Nanobody variants against a bacterial DUF2283 domain-containing protein

The target was a bacterial DUF2283 domain-containing protein: MTPTVKYRSEDNAAYIRLSQQKIVDSAEVAPDVVFDYDAEGRIVGIELLDARRQLSPELLVEAA

The starting nanobody, numbered sequentially along its chain, was: EVQLVESGGGVVQPGGSLRLSCAASGFTFSMEVMYWYRQAAGIERELIAAILPDGDAEYVDSVKGRFTISRDNSENTMYLQMNSLRAEDTGLYYCARDKRIFNYLPFRPTYGSWGQGTLVTVSS

Predicted starting complex, target first:
Amino acid sequence: MTPTVKYRSEDNAAYIRLSQQKIVDSAEVAPDVVFDYDAEGRIVGIELLDARRQLSPELLVEAA
Amino acid sequence: EVQLVESGGGVVQPGGSLRLSCAASGFTFSMEVMYWYRQAAGIERELIAAILPDGDAEYVDSVKGRFTISRDNSENTMYLQMNSLRAEDTGLYYCARDKRIFNYLPFRPTYGSWGQGTLVTVSS
């Protein structure tokens, strides 16, 4: 699939979805960065909290 | 600022009931998964129940059928009705929110905000 970005400006959080596989596990791999994994340990998606600090304004405008 | 304030704890006999409340402010309560945790002395904090924004709830096996989680989104308040209390239910009860906004695993919360806790003591 083509990666997608969701952004909730009210909560300053973004989610980057990289696959359609079922999410079965998660880990916060760095402050405000959470990876979601499938059953084979591959990344399904990434949540970025405090998104305006971590992502370009151009990306956040397009994802809105 | 996020604030979570638990209340309703107390001392009860085995088989008794208590109703806990969690008053929330500083975030959009109606859009968030909310949690109850408990911590007995010398044990790590354990998740016991979760409630989704629409009111759907999940429980760990040890409290199913005895505890009921609920929410009132218009009052920014979550509740835990505890029935048939046992000695092993003694502990400090916390309400919590996950820090995650896009949480697809509600029983796998990550870092979040916690209240100060309300003490429940079940003793004969």
């Amino acid at each position: 699939m083509t990666p997608t970005v969701k952004y909730r400006s009210e909560d300053n959080a973004a989610y980057i979805r990289l696959s359609q596989q079922k999410i079965v596990d998660s880990a916060e791999v760095a402050p405000d960065v959470v990876f979601d994994y499938d059953a084979e340990g591959r990344i399904v998606g990434i949540e970025l909290l405090d998104a305006r600090r971590q992502l370009s304004p151009e990306l956040l405008v397009e994802a809105a | 600022e996020v604030q979570l304030v638990e209340s309703g704890g107390g001392v009860v006999q085995p088989g008794g009931s208590l109703r806990l409340s969690c008053a929330a402010s500083g975030f959009t309560f109606s859009m968030e998964v909310m949690y109850w945790y408990r911590q007995a002395a010398g044990i790590e904090r354990e998740l016991i129940a979760a409630i989704l924004p629409d009111g759907d709830a999940e429980y760990v096996d040890s409290v199913k059928g005895r505890f009921t989680i609920s929410r009132d989104n218009s009052e920014n308040t979550m509740y835990l009705q505890m029935n048939s209390l046992r000695a092993e239910d003694t502990g400090l009860y916390y309400c919590a929110r996950d820090k995650r906004i896009f949480n697809y695993l509600p029983f796998r919360p990550t870092y979040g905000s916690w209240g100060q806790g309300t003490l429940v003591t079940v003793s004969s």

All structures and effects of sequence changes were computed predictions, not measurements.

The first trial combined Ile101Pro and Leu105Gly in the binder's CDR3 loop. Ile101 had rested against target Arg8, Asp11 and Ala13, with a backbone hydrogen bond to Glu47, while Leu105 had covered target Ile23, Val24 and Asp25. Predicted affinity diminished versus the starting design, which remained the baseline. The variant could not be placed reliably. Proline lacks a backbone NH and glycine a side chain, so either could have cost contacts.

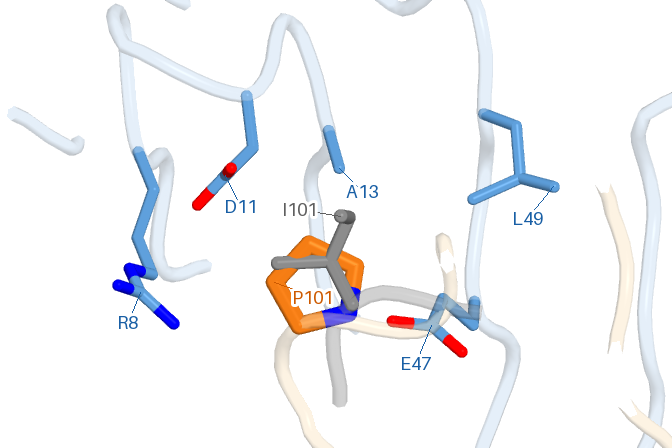
Ile101Pro near target Arg8, Asp11 and Glu47, with the old side chain gray, the new one orange and target residues blue. Here and below, any dashes link polar atoms that lie close in one sampled model; only those that persist from model to model count as bonds in the text.

Arg100Leu and Tyr104Phe came next. Arg100 had formed salt bridges with target Asp36 and Glu47, hydrogen-bonded to Ser26 and touched Val34; Tyr104 had lain against target Tyr15 and Ile23. Under this pair, modelled affinity moved downward, and no dependable pose emerged. Leucine probably left the two acidic groups without a partner, though its effect was not isolated.

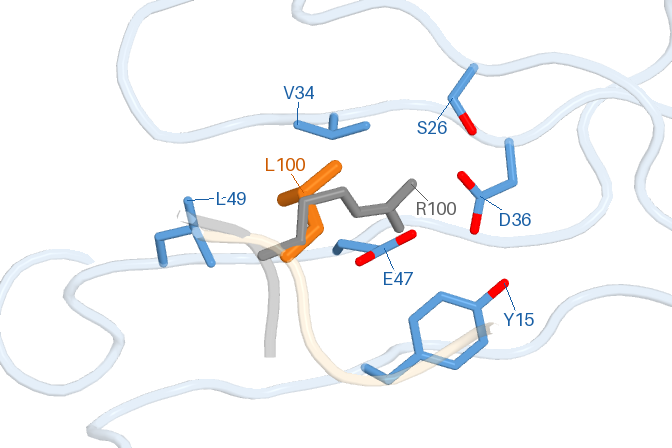
Arg100Leu beside target Ser26, Asp36 and Glu47.

Arg100Val and Tyr104Val altered the same salt-bridging arginine and packing tyrosine. The pair seemed to hurt predicted binding and left the complex uncertain. Valine is short and uncharged, so it could presumably replace neither the arginine's charge nor the ring's broad surface.

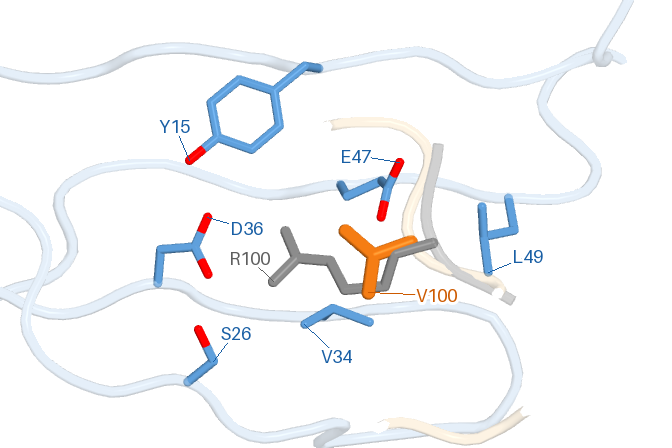
Arg100Val laid onto the earlier pose, near target Val34, Asp36 and Glu47.

Phe102Tyr was paired with Tyr104Ile. Phe102 had nestled among target Lys6, Arg8, Ala13, Ala14, Tyr15 and Glu47, with a backbone hydrogen bond to the last, and shared Tyr15 with the binder's Tyr104. The predicted effect on binding was negative, with no trustworthy arrangement to inspect. An added hydroxyl at 102 or the missing ring at 104 might have disturbed the fit.

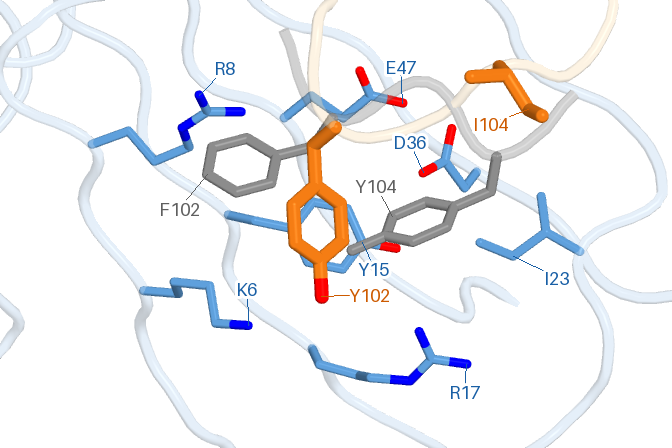
Phe102Tyr and Tyr104Ile with target Lys6, Arg8, Tyr15 and Ile23.

Arg108Gly replaced a CDR3 residue that had formed a salt bridge with target Asp25. Computed affinity fell below the baseline, and the binder's placement was unresolved. The cause could have been glycine's extra flexibility as much as the missing charge pair.

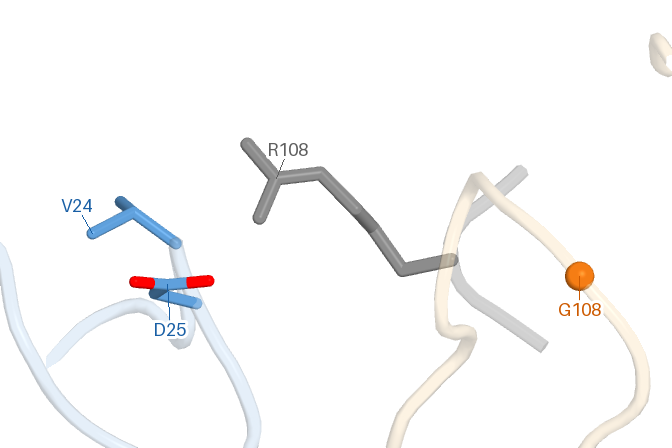
Arg108Gly laid onto the earlier pose, beside target Val24 and Asp25.

The next trial joined Glu32Tyr in CDR1 with Ile101Ser. Glu32 had made no consistent contact, whereas Ile101 had touched target Arg8, Asp11 and Ala13. Under these replacements, predicted affinity moved upward, and both entered the baseline. Tyr32 leaned on target Asp11 and hydrogen-bonded to it. Ser101 hydrogen-bonded to target Arg8 and Asp11 and kept the backbone bond to Glu47, although binder Lys99 lost a salt bridge to target Asp32. Hydroxyl groups plausibly suited this charged patch, but neither replacement could be credited alone.

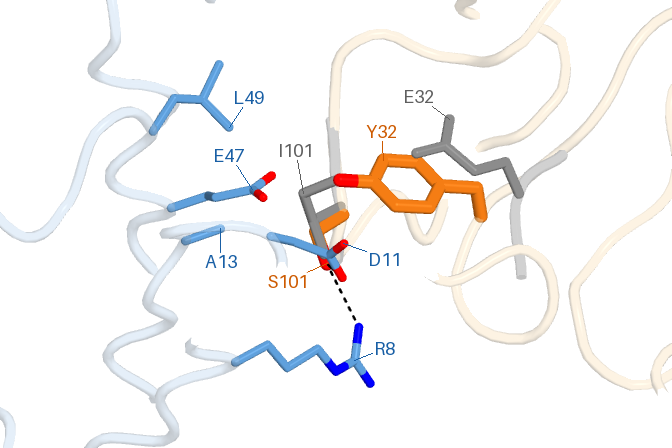
Ile101Ser and Glu32Tyr with target Arg8, Asp11 and Glu47.

Tyr32Asp and Tyr104Phe changed the binder's contacts with target Asp11 and with Tyr15 and Ile23, respectively. Together they appeared to weaken modelled binding. Phe104 kept the same packing partners, while Asp32 brought a negative charge close to target Asp11. Repulsion and the lost hydrogen bond at 32 were therefore the likelier explanation.

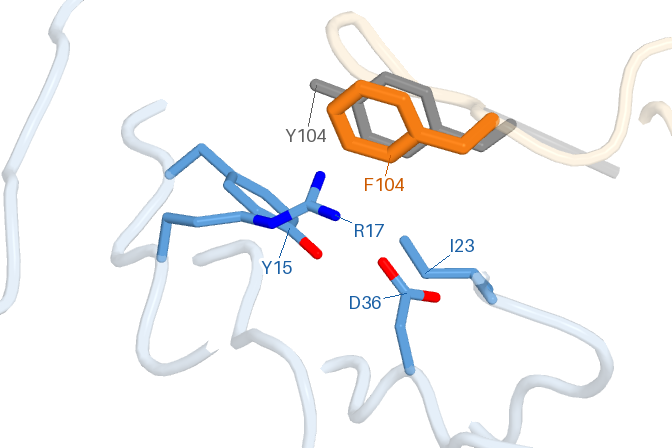
Tyr104Phe beside target Tyr15, Arg17 and Ile23.

Met31Ser was tried with Phe102Leu. Met31, in CDR1, had touched target Arg8, and Phe102 had covered the target strand surface around Ala13 and Tyr15. The effect on predicted binding was strongly negative. No reliable pose was obtained; both side chains became smaller, which may have removed too much packing around target Arg8.

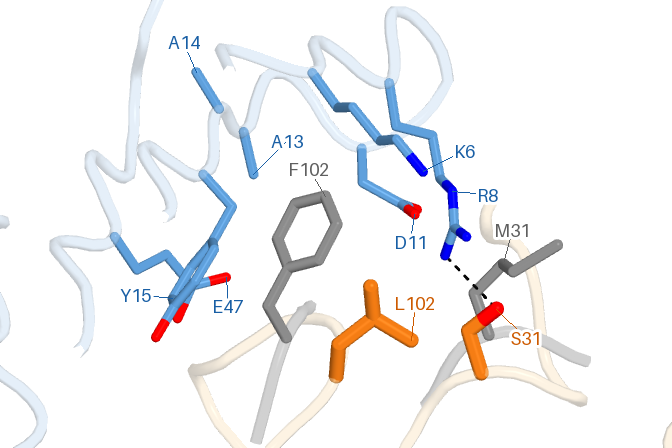
Phe102Leu and Met31Ser among target Arg8, Asp11, Ala13 and Tyr15.

Tyr111Pro altered a CDR3 position with no lasting contact with the target. Predicted affinity improved greatly over the baseline, and the replacement was kept. Pro111 made no stable contact either, so contacts did not explain the gain. Proline restricts the backbone and might have favored the loop's bound shape.

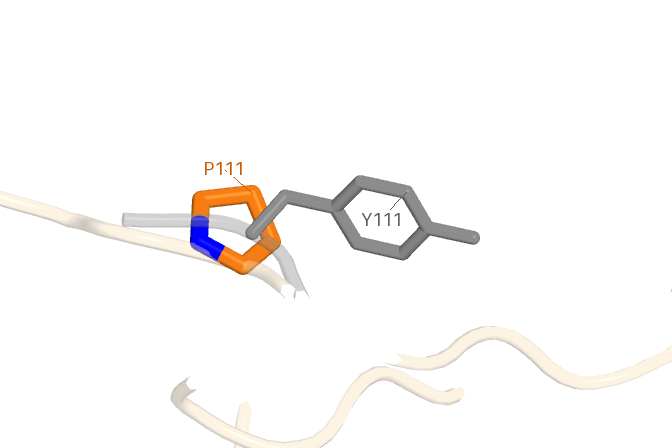
Tyr111Pro, with no target residue close enough to be drawn.

Lys99Asn replaced a CDR3 lysine that had formed a salt bridge with target Glu28 and lain against Leu49. With it, expected affinity moved sharply downward, and the complex became ill-defined. The shorter, neutral asparagine probably could not supply lysine's charge or reach.

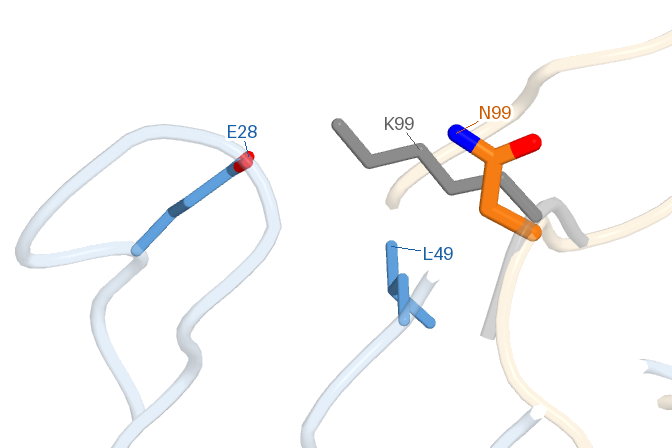
Lys99Asn laid onto the earlier pose, near target Glu28 and Leu49.

Ser101Ala and Phe102Lys followed. In this baseline, Ser101 had made backbone hydrogen bonds with target Arg8 and Glu47, and Phe102 had retained its broad packing. The pair seemed to hurt predicted binding badly. The binder found no convincing position, and loss of the hydroxyl could not be separated here from loss of the ring.

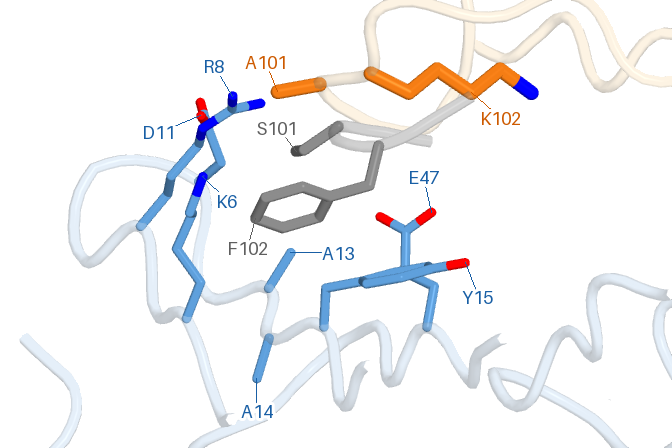
Phe102Lys and Ser101Ala laid onto the earlier pose, with target Arg8, Tyr15 and Glu47.

Phe102Lys was then tested alone, at the site lined by target Lys6, Arg8 and Tyr15. Its computed effect on binding was strongly negative, again without a dependable pose, so this replacement sufficed for a large loss. A flexible, positive chain was probably a poor substitute for a flat ring beside two basic residues.

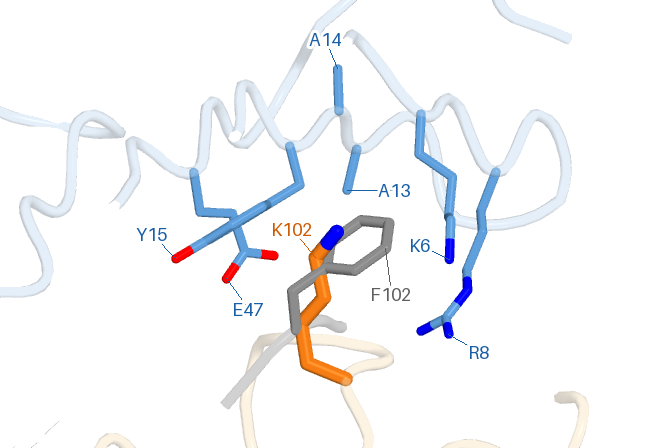
Phe102Lys laid onto the earlier pose, among target Lys6, Arg8 and Tyr15.

Ser101Pro and Leu105Gly changed the serine bonded to target Arg8 and Glu47 and the leucine spanning target Ile23 to Asp25. Predicted affinity diminished versus the baseline. Pro101 touched target Asp11 and Ala13 but lacked the backbone bonds, and Gly105 only grazed target Ile23. Either loss could have contributed.

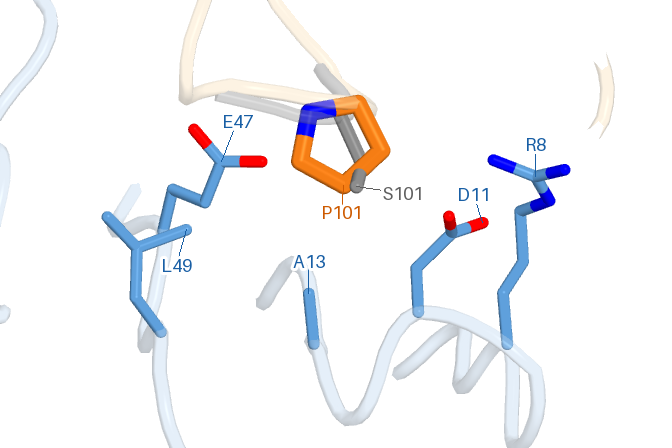
Ser101Pro near target Arg8, Asp11, Ala13 and Glu47.

Lys99Ser returned to the binder residue facing target Glu28 and Leu49. Under it, modelled affinity dropped steeply, and no clear binding mode remained. As with asparagine, the result suggested a need for a long, positively charged side chain.

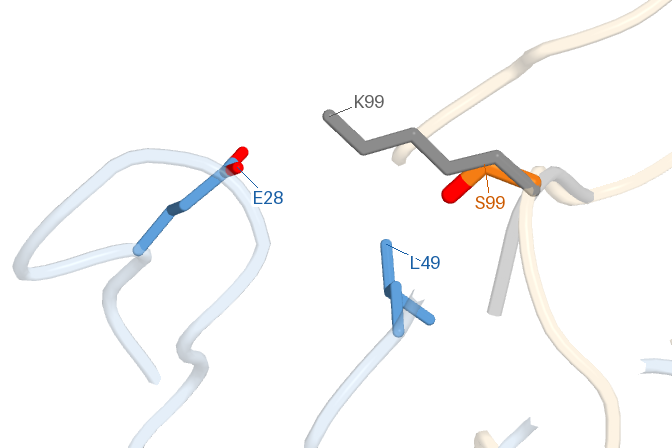
Lys99Ser laid onto the earlier pose, beside target Glu28 and Leu49.

Lys99Phe was combined with Arg100Lys. The old residues had formed salt bridges with target Glu28 and with Asp36 and Glu47, respectively. The combination looked very harmful to predicted binding, and its contacts could not be assigned. Phenylalanine removed a charge, while lysine may not have bridged two acids as arginine's broad guanidinium group can. Their shares of the loss were unknown.

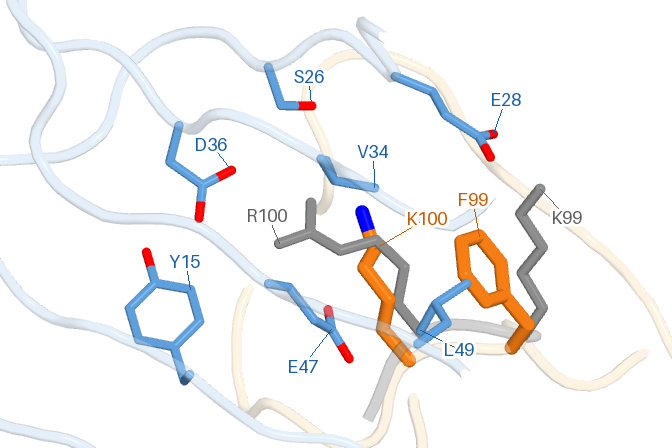
Arg100Lys and Lys99Phe laid onto the earlier pose, with target Glu28, Asp36 and Glu47.

Tyr32Lys and Phe102His replaced the tyrosine bonded to target Asp11 and the ring seated among target Lys6, Arg8 and Tyr15. The predicted effect on binding was heavily negative. Lys32 formed a salt bridge with target Asp11, and binder Thr28 and Ser101 gained contacts with target Glu10 and Asp11, respectively. His102 hydrogen-bonded to target Glu47 but packed only against Tyr15. The new contacts apparently could not repay the lost nonpolar packing.

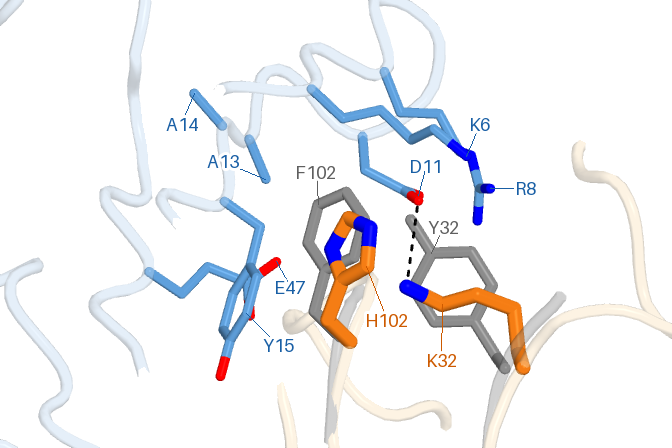
Phe102His and Tyr32Lys with target Asp11, Tyr15 and Glu47.

Met31Asp and Arg108Pro came together. Met31 had rested on target Arg8, and Arg108 had paired with target Asp25. Computed affinity improved over the baseline, and both were carried forward. Asp31 formed a salt bridge with target Arg8, despite lying against the like-charged Asp11, while Pro108 made no persistent contact. Binder Arg100 regained its hydrogen bond to target Ser26, as did Ser101 its bonds to target Arg8 and Asp11. The new charge pair, a stiffer loop, or both may have outweighed the lost bridge.

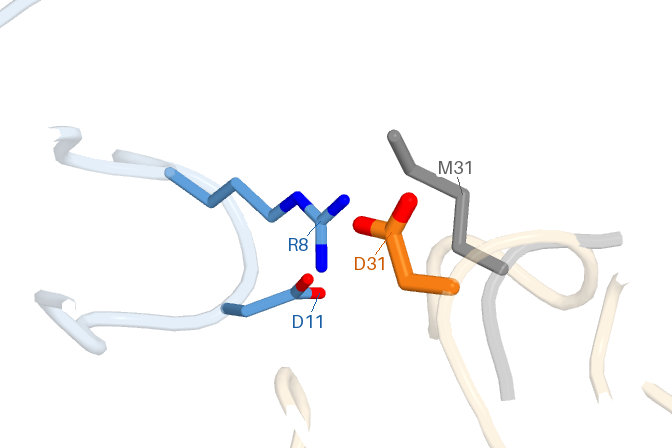
Met31Asp beside target Arg8 and Asp11.

Phe102Asn put a small amide in place of the ring covering target Ala13, Ala14, Tyr15 and their neighbors. Under this replacement, predicted affinity moved far downward. Asn102 merely brushed target Arg8. Binder Thr28 lost a hydrogen bond to target Glu10 and Asp31 its packing against target Arg8, while Pro108 now touched target Ser26. These shifts suggested that the ring had helped position the whole binder.

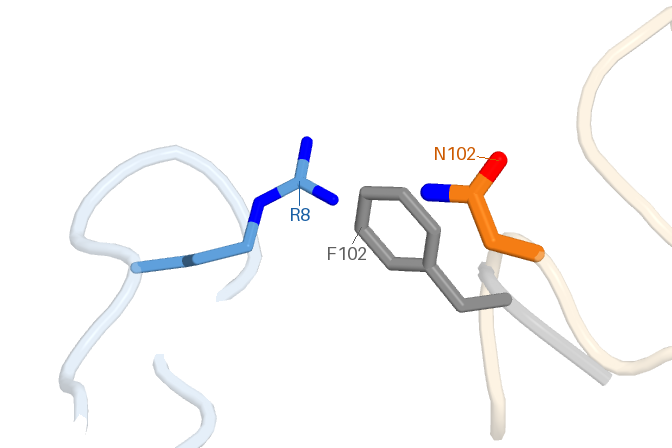
Phe102Asn near target Arg8, with the old binder laid onto the new pose.

Ser101Pro was also tried alone. The serine had hydrogen-bonded to target Arg8, Asp11 and Glu47. The replacement seemed to hurt modelled binding. Pro101 kept a backbone bond to target Arg8 and touched Asp11 and Ala13, but the other hydrogen bonds disappeared, as did that between binder Thr28 and target Glu10. Proline's lack of both a hydroxyl and a backbone NH was the likely cause.

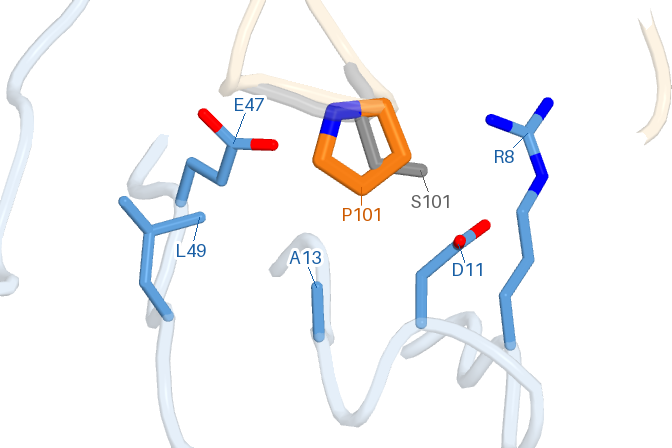
Ser101Pro with target Arg8, Asp11, Ala13 and Glu47.

The best design carried Met31Asp, Glu32Tyr, Ile101Ser, Arg108Pro and Tyr111Pro. It had a confidently modelled interface and was predicted to bind far better than the start. Its sequence was: EVQLVESGGGVVQPGGSLRLSCAASGFTFSDYVMYWYRQAAGIERELIAAILPDGDAEYVDSVKGRFTISRDNSENTMYLQMNSLRAEDTGLYYCARDKRSFNYLPFPPTPGSWGQGTLVTVSS

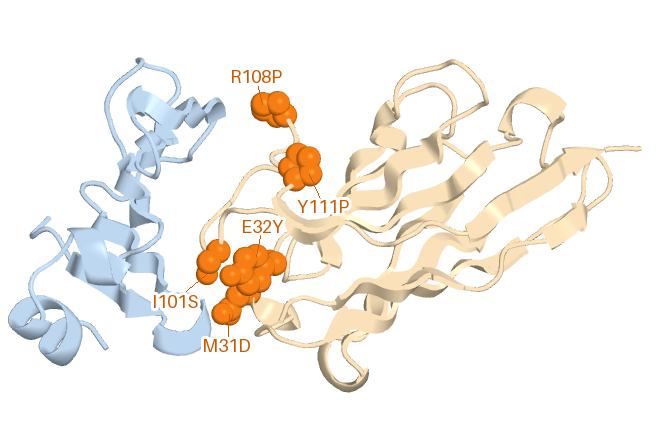
The final complex, with the target pale blue, the binder pale orange and side chains that differ from the start as orange spheres.

Overall, the predictions favored an interface carried by CDR3. Long, basic side chains met the target's acids, with binder Lys99 facing Glu28 and binder Arg100 facing Asp36 and Glu47. Phenylalanine at 102 supplied the broadest packing, and Tyr104 and Leu105 extended it around target Ile23, although 100, 104 and 105 were never varied alone. The target's Arg8 and Asp11 were best matched by polar binder residues: Asp31, Tyr32 and Ser101. Away from direct contact, proline was favored at 111 and, alongside Asp31, accepted at 108. The predictions disfavored short neutral residues at 99, proline at 101, glycine at 108, and every variant that replaced Arg100 or Phe102. An acid at 32, next to target Asp11, also appeared best avoided.